Minibinder variants against a Paracoccaceae DUF1194 domain-containing protein

The starting design was a 69-residue minibinder that rested its second and third helices against a mostly loop-built surface of the target, a DUF1194 domain-containing protein from Paracoccaceae. Everything said here about structure and binding comes from computational prediction, not from measurement.

Target sequence: MIPCRKRPASRRIAGWGVCMRVDLMRGGILGTLGLSLVVGTQQVQACDLALVLAVDVSASISPTEYDLQMRGLADALLDPEISEALQANQAALTLVQWSGSSRQVVSIDWRRVLSEADMAGFSEMVNNTDRAWQIYSTAVGEALLFSDALFAEVPDCLRRVIDVSGDGLSNEGLKAHKARDEVVSRGTTINGLAIETSISGLTRYFEDAVTGGPGAFVETAETYASYPEAIRRKLLREVIKPAF

Starting design: MEELKKRIFEEYKDIKDESEIVKGISEIVFEYFLEEMEKNPGGSISEAYDRFEDFLSEVMPEFFKKKKK

Predicted complex (target, then binder):
């Protein structure tokens, strides 16, 4: 069970395998074995945060805007403060693209980010994610329910957070606020990034109909040019404890 | 509102960029409903968003269907 294990003070942290050392004497000795060490150090691994990065790819988002969004997200994940906080949370990350009511895809399966190399690998996968669709349909409700269902694959994570980014209003499918309430009733927090390129009240819509749960918030990007700084601020708030 | 649908069609029927169309229609519809909410500040926010999403979900596919004719 132990490849190598640090003993946390009073806590157990779930982790990867076992570092074990066994000194074996000759097998002909019955009951007298000089096993110097059976190091079945238990790797106690924790996951303090499971984060679904739910990215709107509906047609309101131009090809250029998609590229800016994905590069901005990838760069924000490499920000030293964000990267360190995610690692300190022993976080699990996944990336979802969404559009219409039947258009949700996991573009990056759940990954634990326990090192800078893990963060760099995830960031590179974000940068290399091809856009799944470009259709006018925007189904916020289904995106929230799909994202929430993914947490079943990471049941040991303490906080469940959906990070939903978009520049559009729901124009298909379930009522956004009803899906939001359903997700929140299951203990998930939904945070929003409202990209107000042409819909000046989008932050209000996200606050009223999309976000919810303990410590939920909406960050606003006034343009796609300001998206990189907005996503950076949003991720920082999601990965550290609420200031107040 | 049929008058709003007519305005939307006349404004966007000749626009080619789908992103511009979706953004523009969404803004027009949302501004209309925000004004309705201001006129009735004691109303239910969730009912207002239900009406808004119902209308937007009707208008958007109708526009693209009509534009193709």
């Amino acid at each position: 069970m132990i490849p190598c294990r640090k003993r946390p003070a009073s806590r157990r942290i779930a982790g990867w395998g076992v570092c074990m050392r066994v000194d074996l004497m000759r097998g002909g000795i019955l009951g007298t074995l000089g096993l110097s060490l059976v190091v079945g150090t238990q790797q106690v691994q924790a996951c303090d945060l499971a984060l679904v990065l739910a990215v709107d790819v509906s047609a309101s988002i131009s090809p250029t805007e998609y590229d800016l969004q994905m590069r901005g997200l990838a760069d924000a994940l490499l920000d030293p403060e964000i990267s360190e906080a995610l690692q300190a949370n022993q976080a699990a990350l996944t990336l979802v693209q969404w559009s219409g009511s039947s258009r949700q895809v996991v573009s990056i399966d759940w990954r634990r980010v326990l090192s800078e190399a893990d963060m760099a690998g995830f960031s590179e996968m974000v940068n290399n994610t091809d856009r799944a669709w470009q259709i006018y349909s925007t189904a916020v409700g289904e995106a929230l329910l799909f994202s929430d269902a993914l947490f079943a694959e990471v049941p040991d994570c303490l906080r469940r957070v959906i990070d939903v980014s978009g520049d559009g209003l729901s124009n298909e499918g379930l009522k956004a606020h009803k899906a939001r309430d359903e997700v929140v009733s299951r203990g998930t927090t939904i945070n929003g990034l409202a990209i107000e390129t042409s819909i000046s009240g989008l932050t209000r819509y996200f606050e009223d109909a999309v976000t919810g749960g303990p410590g939920a918030f909406v960050e606003t990007a006034e343009t796609y040019a300001s998206y990189p700084e907005a996503i950076r601020r949003k991720l920082l708030r999601e990965v550290i404890k609420p200031a107040f | 509102m049929e008058e709003l649908k007519k305005r939307i069609f006349e404004e966007y029927k000749d626009i080619k960029d789908e992103s511009e169309i979706v953004k523009g229609i969404s803004e027009i519809v949302f501004e209309y409903f925000l004004e309705e909410m201001e006129k009735n500040p004691g109303g239910s926010i969730s009912e207002a968003y239900d009406r808004f999403e119902d209308f937007l979900s009707e208008v958007m596919p109708e526009f693209f269907k009509k534009k193709k004719k």

On binder helix 2, Ser19, Val22 and Lys23 gathered around target Ser60, while Phe30 lay against target Leu169, Ile199 and Gly201. On helix 3, Tyr49 met target Tyr205 and Asp208, the acidic Asp50, Glu53 and Asp54 faced target Lys175, and Met60, Pro61 and Phe64 surrounded target Tyr136. Each variant carried replacements in the binder and was built on, and compared with, the incumbent, the best design up to that point.

1. Tyr49Ile+Phe52Pro+Phe64Leu was predicted to be deleterious. Ile49 stayed against target Tyr205 and Asp208 but had no hydroxyl to hydrogen-bond with the latter. Pro52 kept target Leu169 and lost Tyr205, and Leu64 slid from target Tyr136 to Ser137. The missing bond and a proline within helix 3 were both plausible costs.

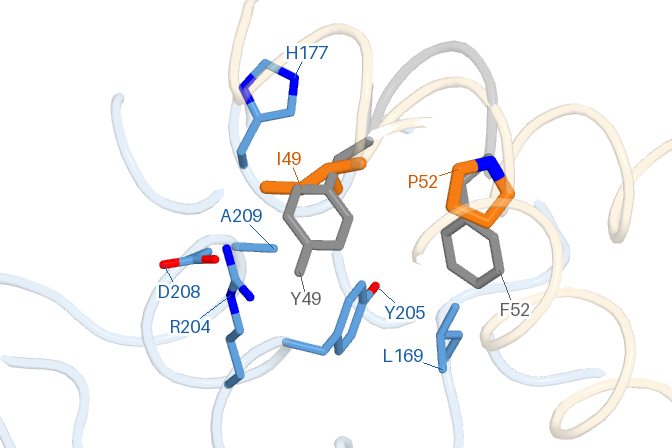
Tyr49Ile and Phe52Pro near target Leu169, Tyr205 and Asp208, with old side chains gray, new ones orange and target residues blue. Throughout, dashed lines are the polar contacts of just the one model drawn; a bond that most other predictions lack is treated as absent in the text.

2. Val22Tyr+Glu27Asp+Leu56Val was predicted to be strongly deleterious. Tyr22 traded target Ser60 and Tyr136 for Ala59, the shorter Val56 no longer reached target Leu169, and Asp27 still met target Ile199. Binder Met60 and Pro61 also left target Tyr136, suggesting that the nonpolar cluster around that ring had loosened.

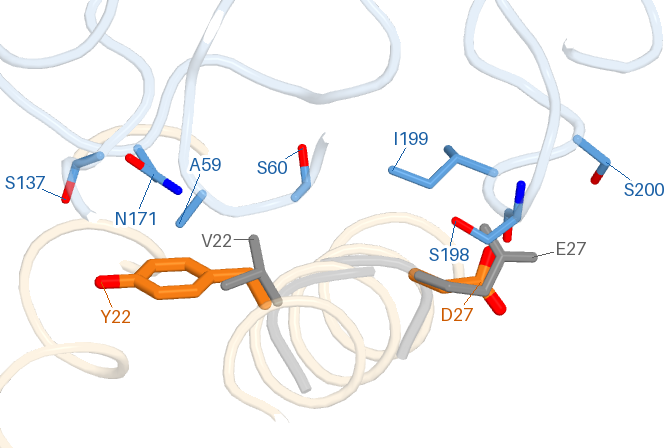
Val22Tyr and Glu27Asp near target Ala59, Ser60 and Ile199.

3. For Ser26Ile+Glu53Arg, the predicted effect was strongly deleterious. The variant could not be placed reliably, so its contacts gave no explanation. Ser26 had only grazed target Leu169 and Ile199, whereas Glu53 had hydrogen-bonded to target Tyr205 and the Ala176 backbone. A long, positive arginine beside target Lys175 may have been a poor fit.

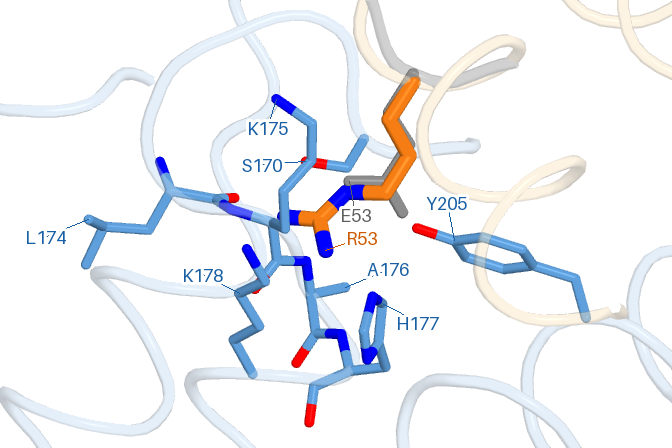
Glu53Arg near target Lys175, Ala176 and Tyr205, with the variant laid onto the incumbent's pose.

4. Ser19Arg+Phe30Leu+Ser46Asp was predicted to be neutral. Arg19 gave up a hydrogen bond to the target Ser60 backbone but reached Ser62. Leu30 lost target Ile199, against which binder Ser26 now settled. Asp46 drew closer to target His177, though also near the like-charged Asp181. Gains and losses may have cancelled, and the incumbent stayed.

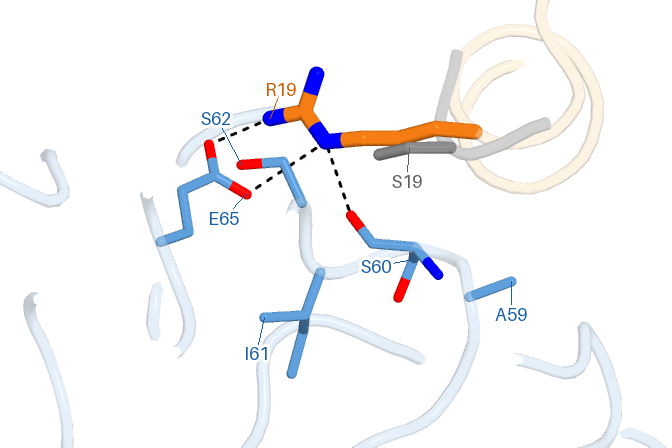
Ser19Arg beside target Ser60 and Ser62.

5. The pair Glu53Trp+Phe64Tyr was predicted to be strongly deleterious. Trp53 spread along the target loop from Ser170 to Lys175 without the glutamate's hydrogen bonds. Tyr64 made no lasting contact, and binder Val22 shifted from target Ser60 and Tyr136 to Asn171. The bulky indole may have pushed the binder out of position.

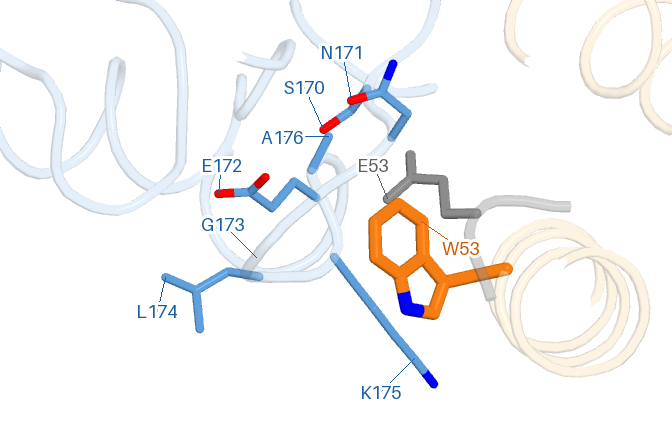
Glu53Trp along the target loop from Ser170 to Ala176.

6. Asp50Ser+Asp54Tyr was predicted to be strongly deleterious. Ser50 preserved the hydrogen bond to target His177, but Tyr54 merely brushed target Lys175, with which Asp54 had formed a salt bridge. Binder Tyr49 also lost its bond to target Asp208. Removing negative charge from around the lysine was a likely cause.

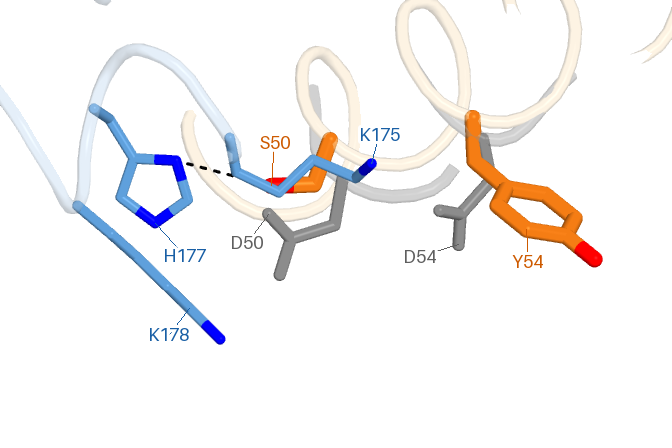
Asp50Ser and Asp54Tyr facing target Lys175, His177 and Lys178.

7. Prediction marked Asp50Gln+Ser57Asn+Met60Val as strongly deleterious, with no trustworthy binding arrangement. In the incumbent, Asp50 had bonded to target His177, the small Ser57 to the backbone of target Asn171 and Glu172, and Met60 had leaned on target Tyr136. Which change mattered could not be told.

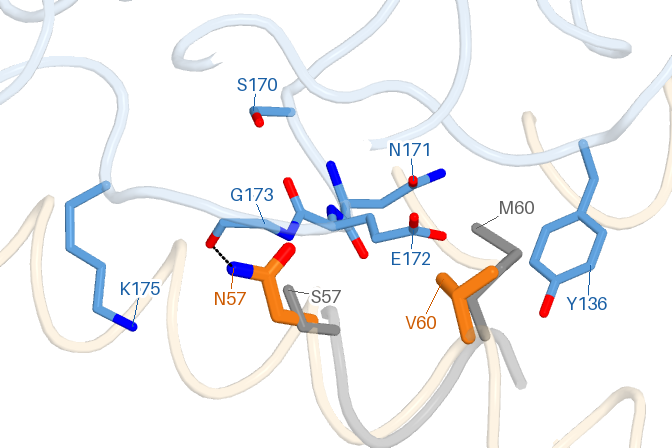
Ser57Asn and Met60Val near target Tyr136, Asn171 and Glu172.

8. Lys23Tyr+Glu27Arg was predicted to be deleterious. Tyr23 fitted among target Gly168, Ser198 and Ile199 and hydrogen-bonded to Ser60 and Asp167, but forfeited the salt bridge to Glu65. Arg27 left target Ile199 and only skimmed Ser198. Binder Ser19 and Val22 loosened their hold on target Ser60, so the ring's new contacts apparently came at its neighbors' expense.

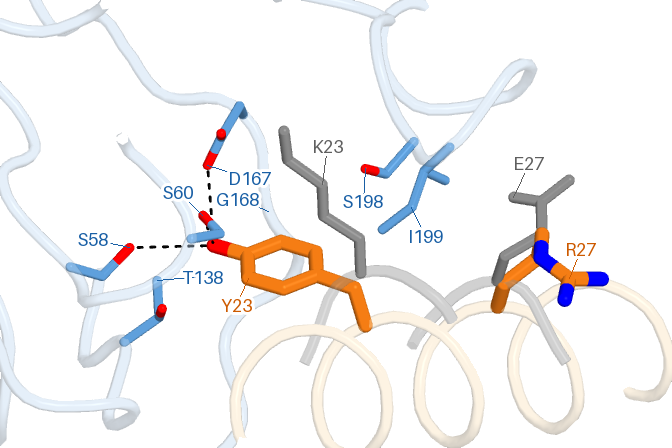
Lys23Tyr and Glu27Arg near target Ser60, Asp167, Ser198 and Ile199.

9. The combination Ser19His+Val22Trp+Ile45Lys was predicted to be deleterious. His19 moved its hydrogen bonding from the backbone of target Ser60 to that of Ala59 and Ile61. Lys45 formed a salt bridge with target Asp208 but sat near the positive Arg204. Trp22 and binder Met60 both lost target Tyr136, which may have outweighed the new polar contacts.

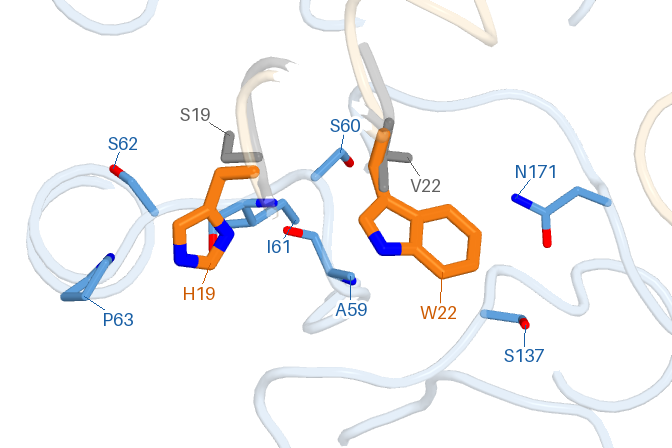
Ser19His and Val22Trp near target Ala59, Ser60, Ile61 and Ser137.

10. Ser19Leu+Val22Ser+Pro61Ala was predicted to be deleterious. Leu19 and Ser22 left target Ser60 for Ala59 and Asn171 respectively, and neither Ser22 nor Ala61 held target Tyr136. Binder Lys23 lost its bonds to target Ser60 and Glu65. Smaller as well as larger replacements of Val22 had now accompanied losses, suggesting that valine's size and nonpolar surface suited the site.

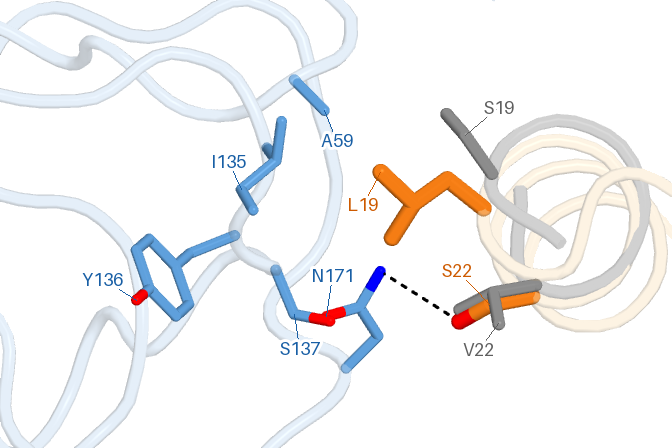
Ser19Leu and Val22Ser near target Ala59, Tyr136 and Asn171, with the old binder laid onto the new pose.

11. Glu53Thr+Pro61Lys was predicted to be beneficial and became the incumbent. Thr53 shed the glutamate's hydrogen bonds and lightly touched target Ser170, Lys175 and Tyr205, while Lys61 only grazed target Tyr136. Binder Ser19, Glu27 and Ser57 gained contact with target Ser62, Ser198 and Asn171 respectively. The contacts did not clearly explain the gain, but a compact residue at 53, or relief of a proline's strain on helix 3, may have improved the fit.

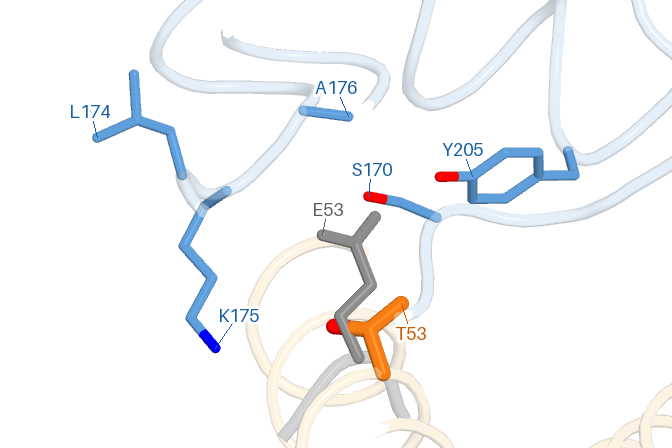
Glu53Thr beside target Ser170, Lys175 and Tyr205.

12. Glu27Gln+Ser46Asn+Phe52Leu was predicted to be beneficial, and these replacements were carried forward with Thr53 and Lys61. Gln27 and Asn46 kept their predecessors' partners, target Ser198 and His177. Leu52 touched target Leu169 more lightly than phenylalanine had, while binder Leu56 regained the contact with it lost in variant 11. The smaller residue may have let the helix settle, although such modest shifts could not assign credit.

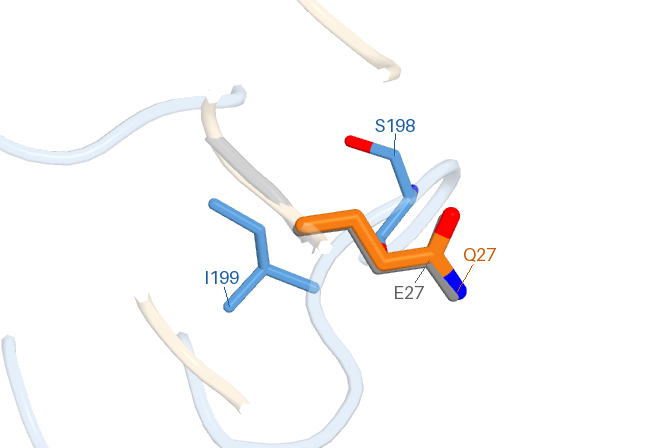
Glu27Gln next to target Ser198 and Ile199.

13. Although chemically conservative, Lys23Arg+Phe30Leu+Met60Leu was predicted to be deleterious. Arg23 retained the lysine's contacts and added a salt bridge to target Asp167, and Leu60 kept target Tyr136 while adding Asn171. Leu30 again lost target Ile199, as it had in the neutral variant 4. The contacts left the decline largely unexplained.

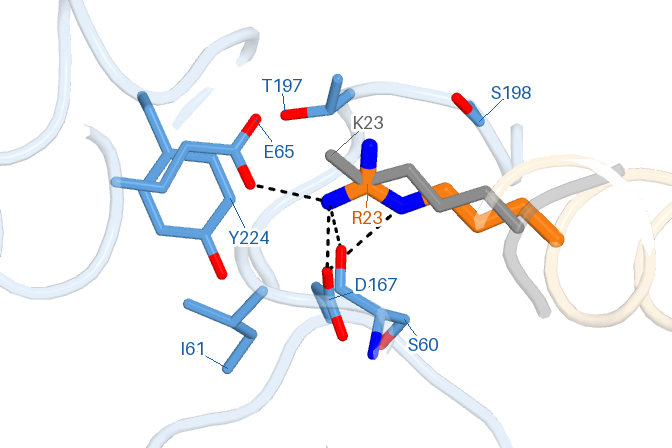
Lys23Arg among target Ser60, Glu65, Asp167 and Ser198.

14. Glu18Ser+Asp50Ser+Asp54Ile was predicted to be strongly deleterious, and the modelled placement was too uncertain to interpret. Glu18 had been peripheral, just reaching target Ala59 and Gln134. The aspartates had engaged target Lys175 and His177, so their removal, shared with variant 6, was the likelier cause.

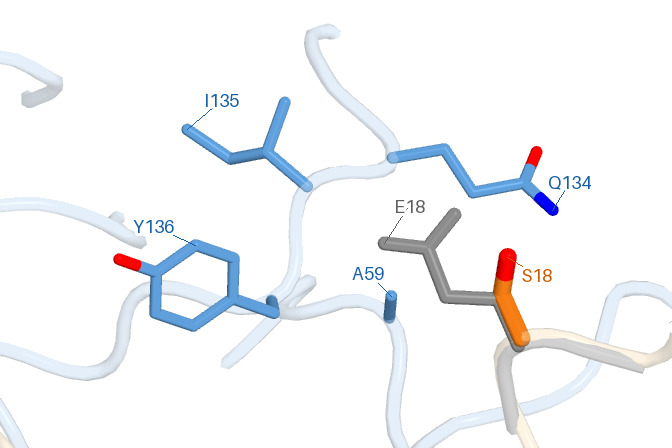
Glu18Ser near target Ala59 and Gln134, with the variant laid onto the incumbent's pose.

15. With Lys23Pro+Ile45Leu, the predicted effect was strongly deleterious. Leu45 sat more firmly against target Asp208. Pro23 stayed beside target Ser60 and Ser198 but lost the hydrogen bond to the former and the salt bridge to Glu65. Binder Ser19 lost its hydrogen bond too, consistent with proline distorting helix 2.

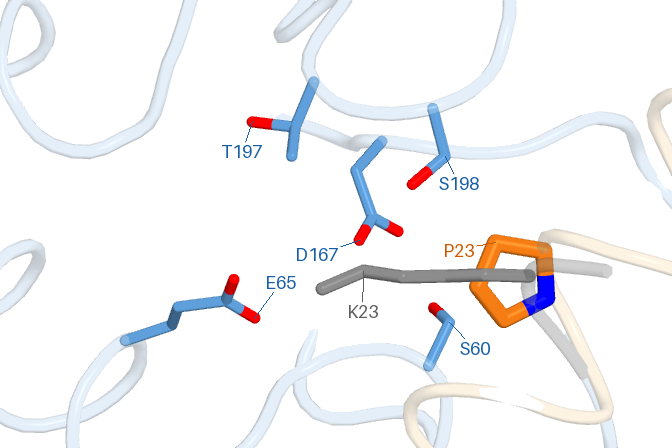
Lys23Pro near target Ser60, Glu65 and Ser198.

16. Phe30His+Met60Arg+Lys61Arg was predicted to be strongly deleterious. His30 kept the same partners but brought a polar ring to target Leu169 and Ile199. Arg60 swapped packing against target Tyr136 for hydrogen bonds to its backbone and to Ser137, and Arg61 and binder Val22 lost touch with that tyrosine. Polar groups probably served both nonpolar patches poorly.

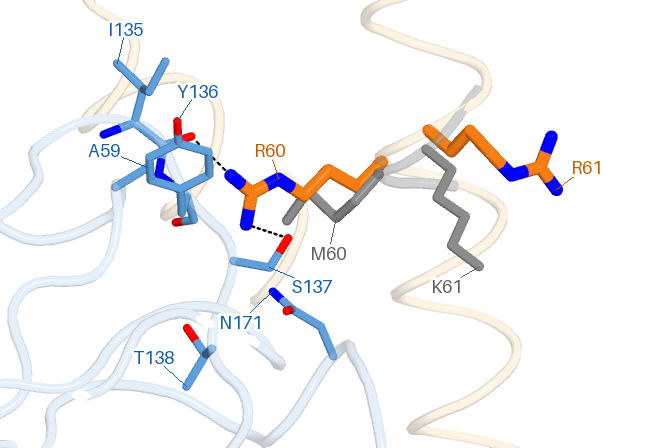
Met60Arg and Lys61Arg near target Tyr136 and Ser137.

17. Gln27Phe+Asp54Leu was predicted to be strongly deleterious and yielded no dependable model of the complex. Gln27 had rested on target Ser198, and Asp54 had paired with target Lys175. Leucine could not maintain that salt bridge, in keeping with variants 6 and 14, although the bulky Phe27 may also have contributed.

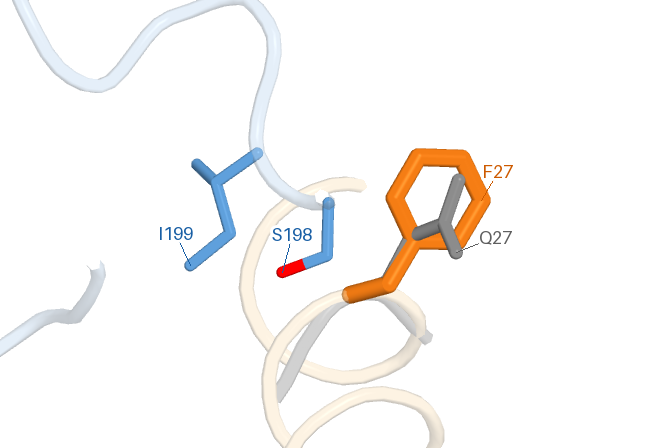
Gln27Phe near target Ser198 and Ile199, with the variant laid onto the incumbent's pose.

The best design overall was variant 12, which differed from the start by Glu27Gln+Ser46Asn+Phe52Leu+Glu53Thr+Pro61Lys. It was predicted to be far better than the starting design, and its interface was modelled with confidence.

Final design: MEELKKRIFEEYKDIKDESEIVKGISQIVFEYFLEEMEKNPGGSINEAYDRLTDFLSEVMKEFFKKKKK

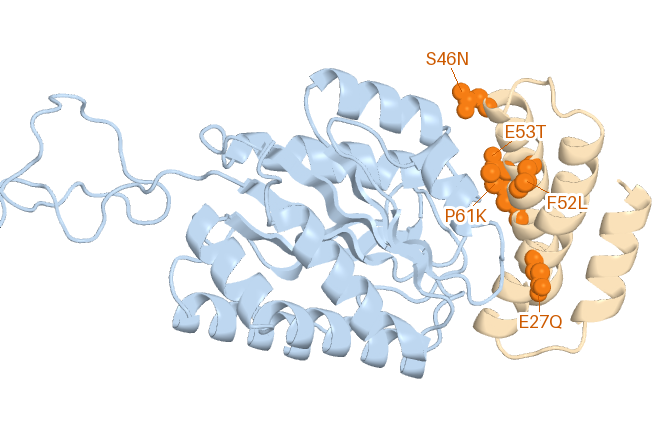
The final complex, with the target pale blue, the binder pale orange and side chains that differ from the start as orange spheres.

No replacement was tested alone, so what this target wanted had to be inferred from combinations. The predictions most consistently favored aspartates at binder positions 50 and 54, facing target Lys175 and His177: every variant lacking either fared much worse. On helix 2, they favored Ser19 and Lys23 bonding to the target Ser60 backbone, with the lysine also pairing with Glu65, though Arg19 was tolerated in one variant.

They also favored nonpolar cover for two target patches, with binder Val22, Met60 and Phe64 around Tyr136, and binder Phe30 and Leu56 against Leu169. Binder Tyr49 and Ser57 supplied hydrogen bonds to target Asp208 and the Asn171 backbone. The improved designs combined compact residues, Thr53 and Leu52, with polar ones, Gln27, Asn46 and Lys61.

The predictions argued against bulky residues at binder positions 22, 27 and 53, prolines introduced into the helices, and polar residues at 30 and 60. New salt bridges or hydrogen bonds did not by themselves signal a better design, particularly when existing contacts with target Ser60 or Tyr136 were lost.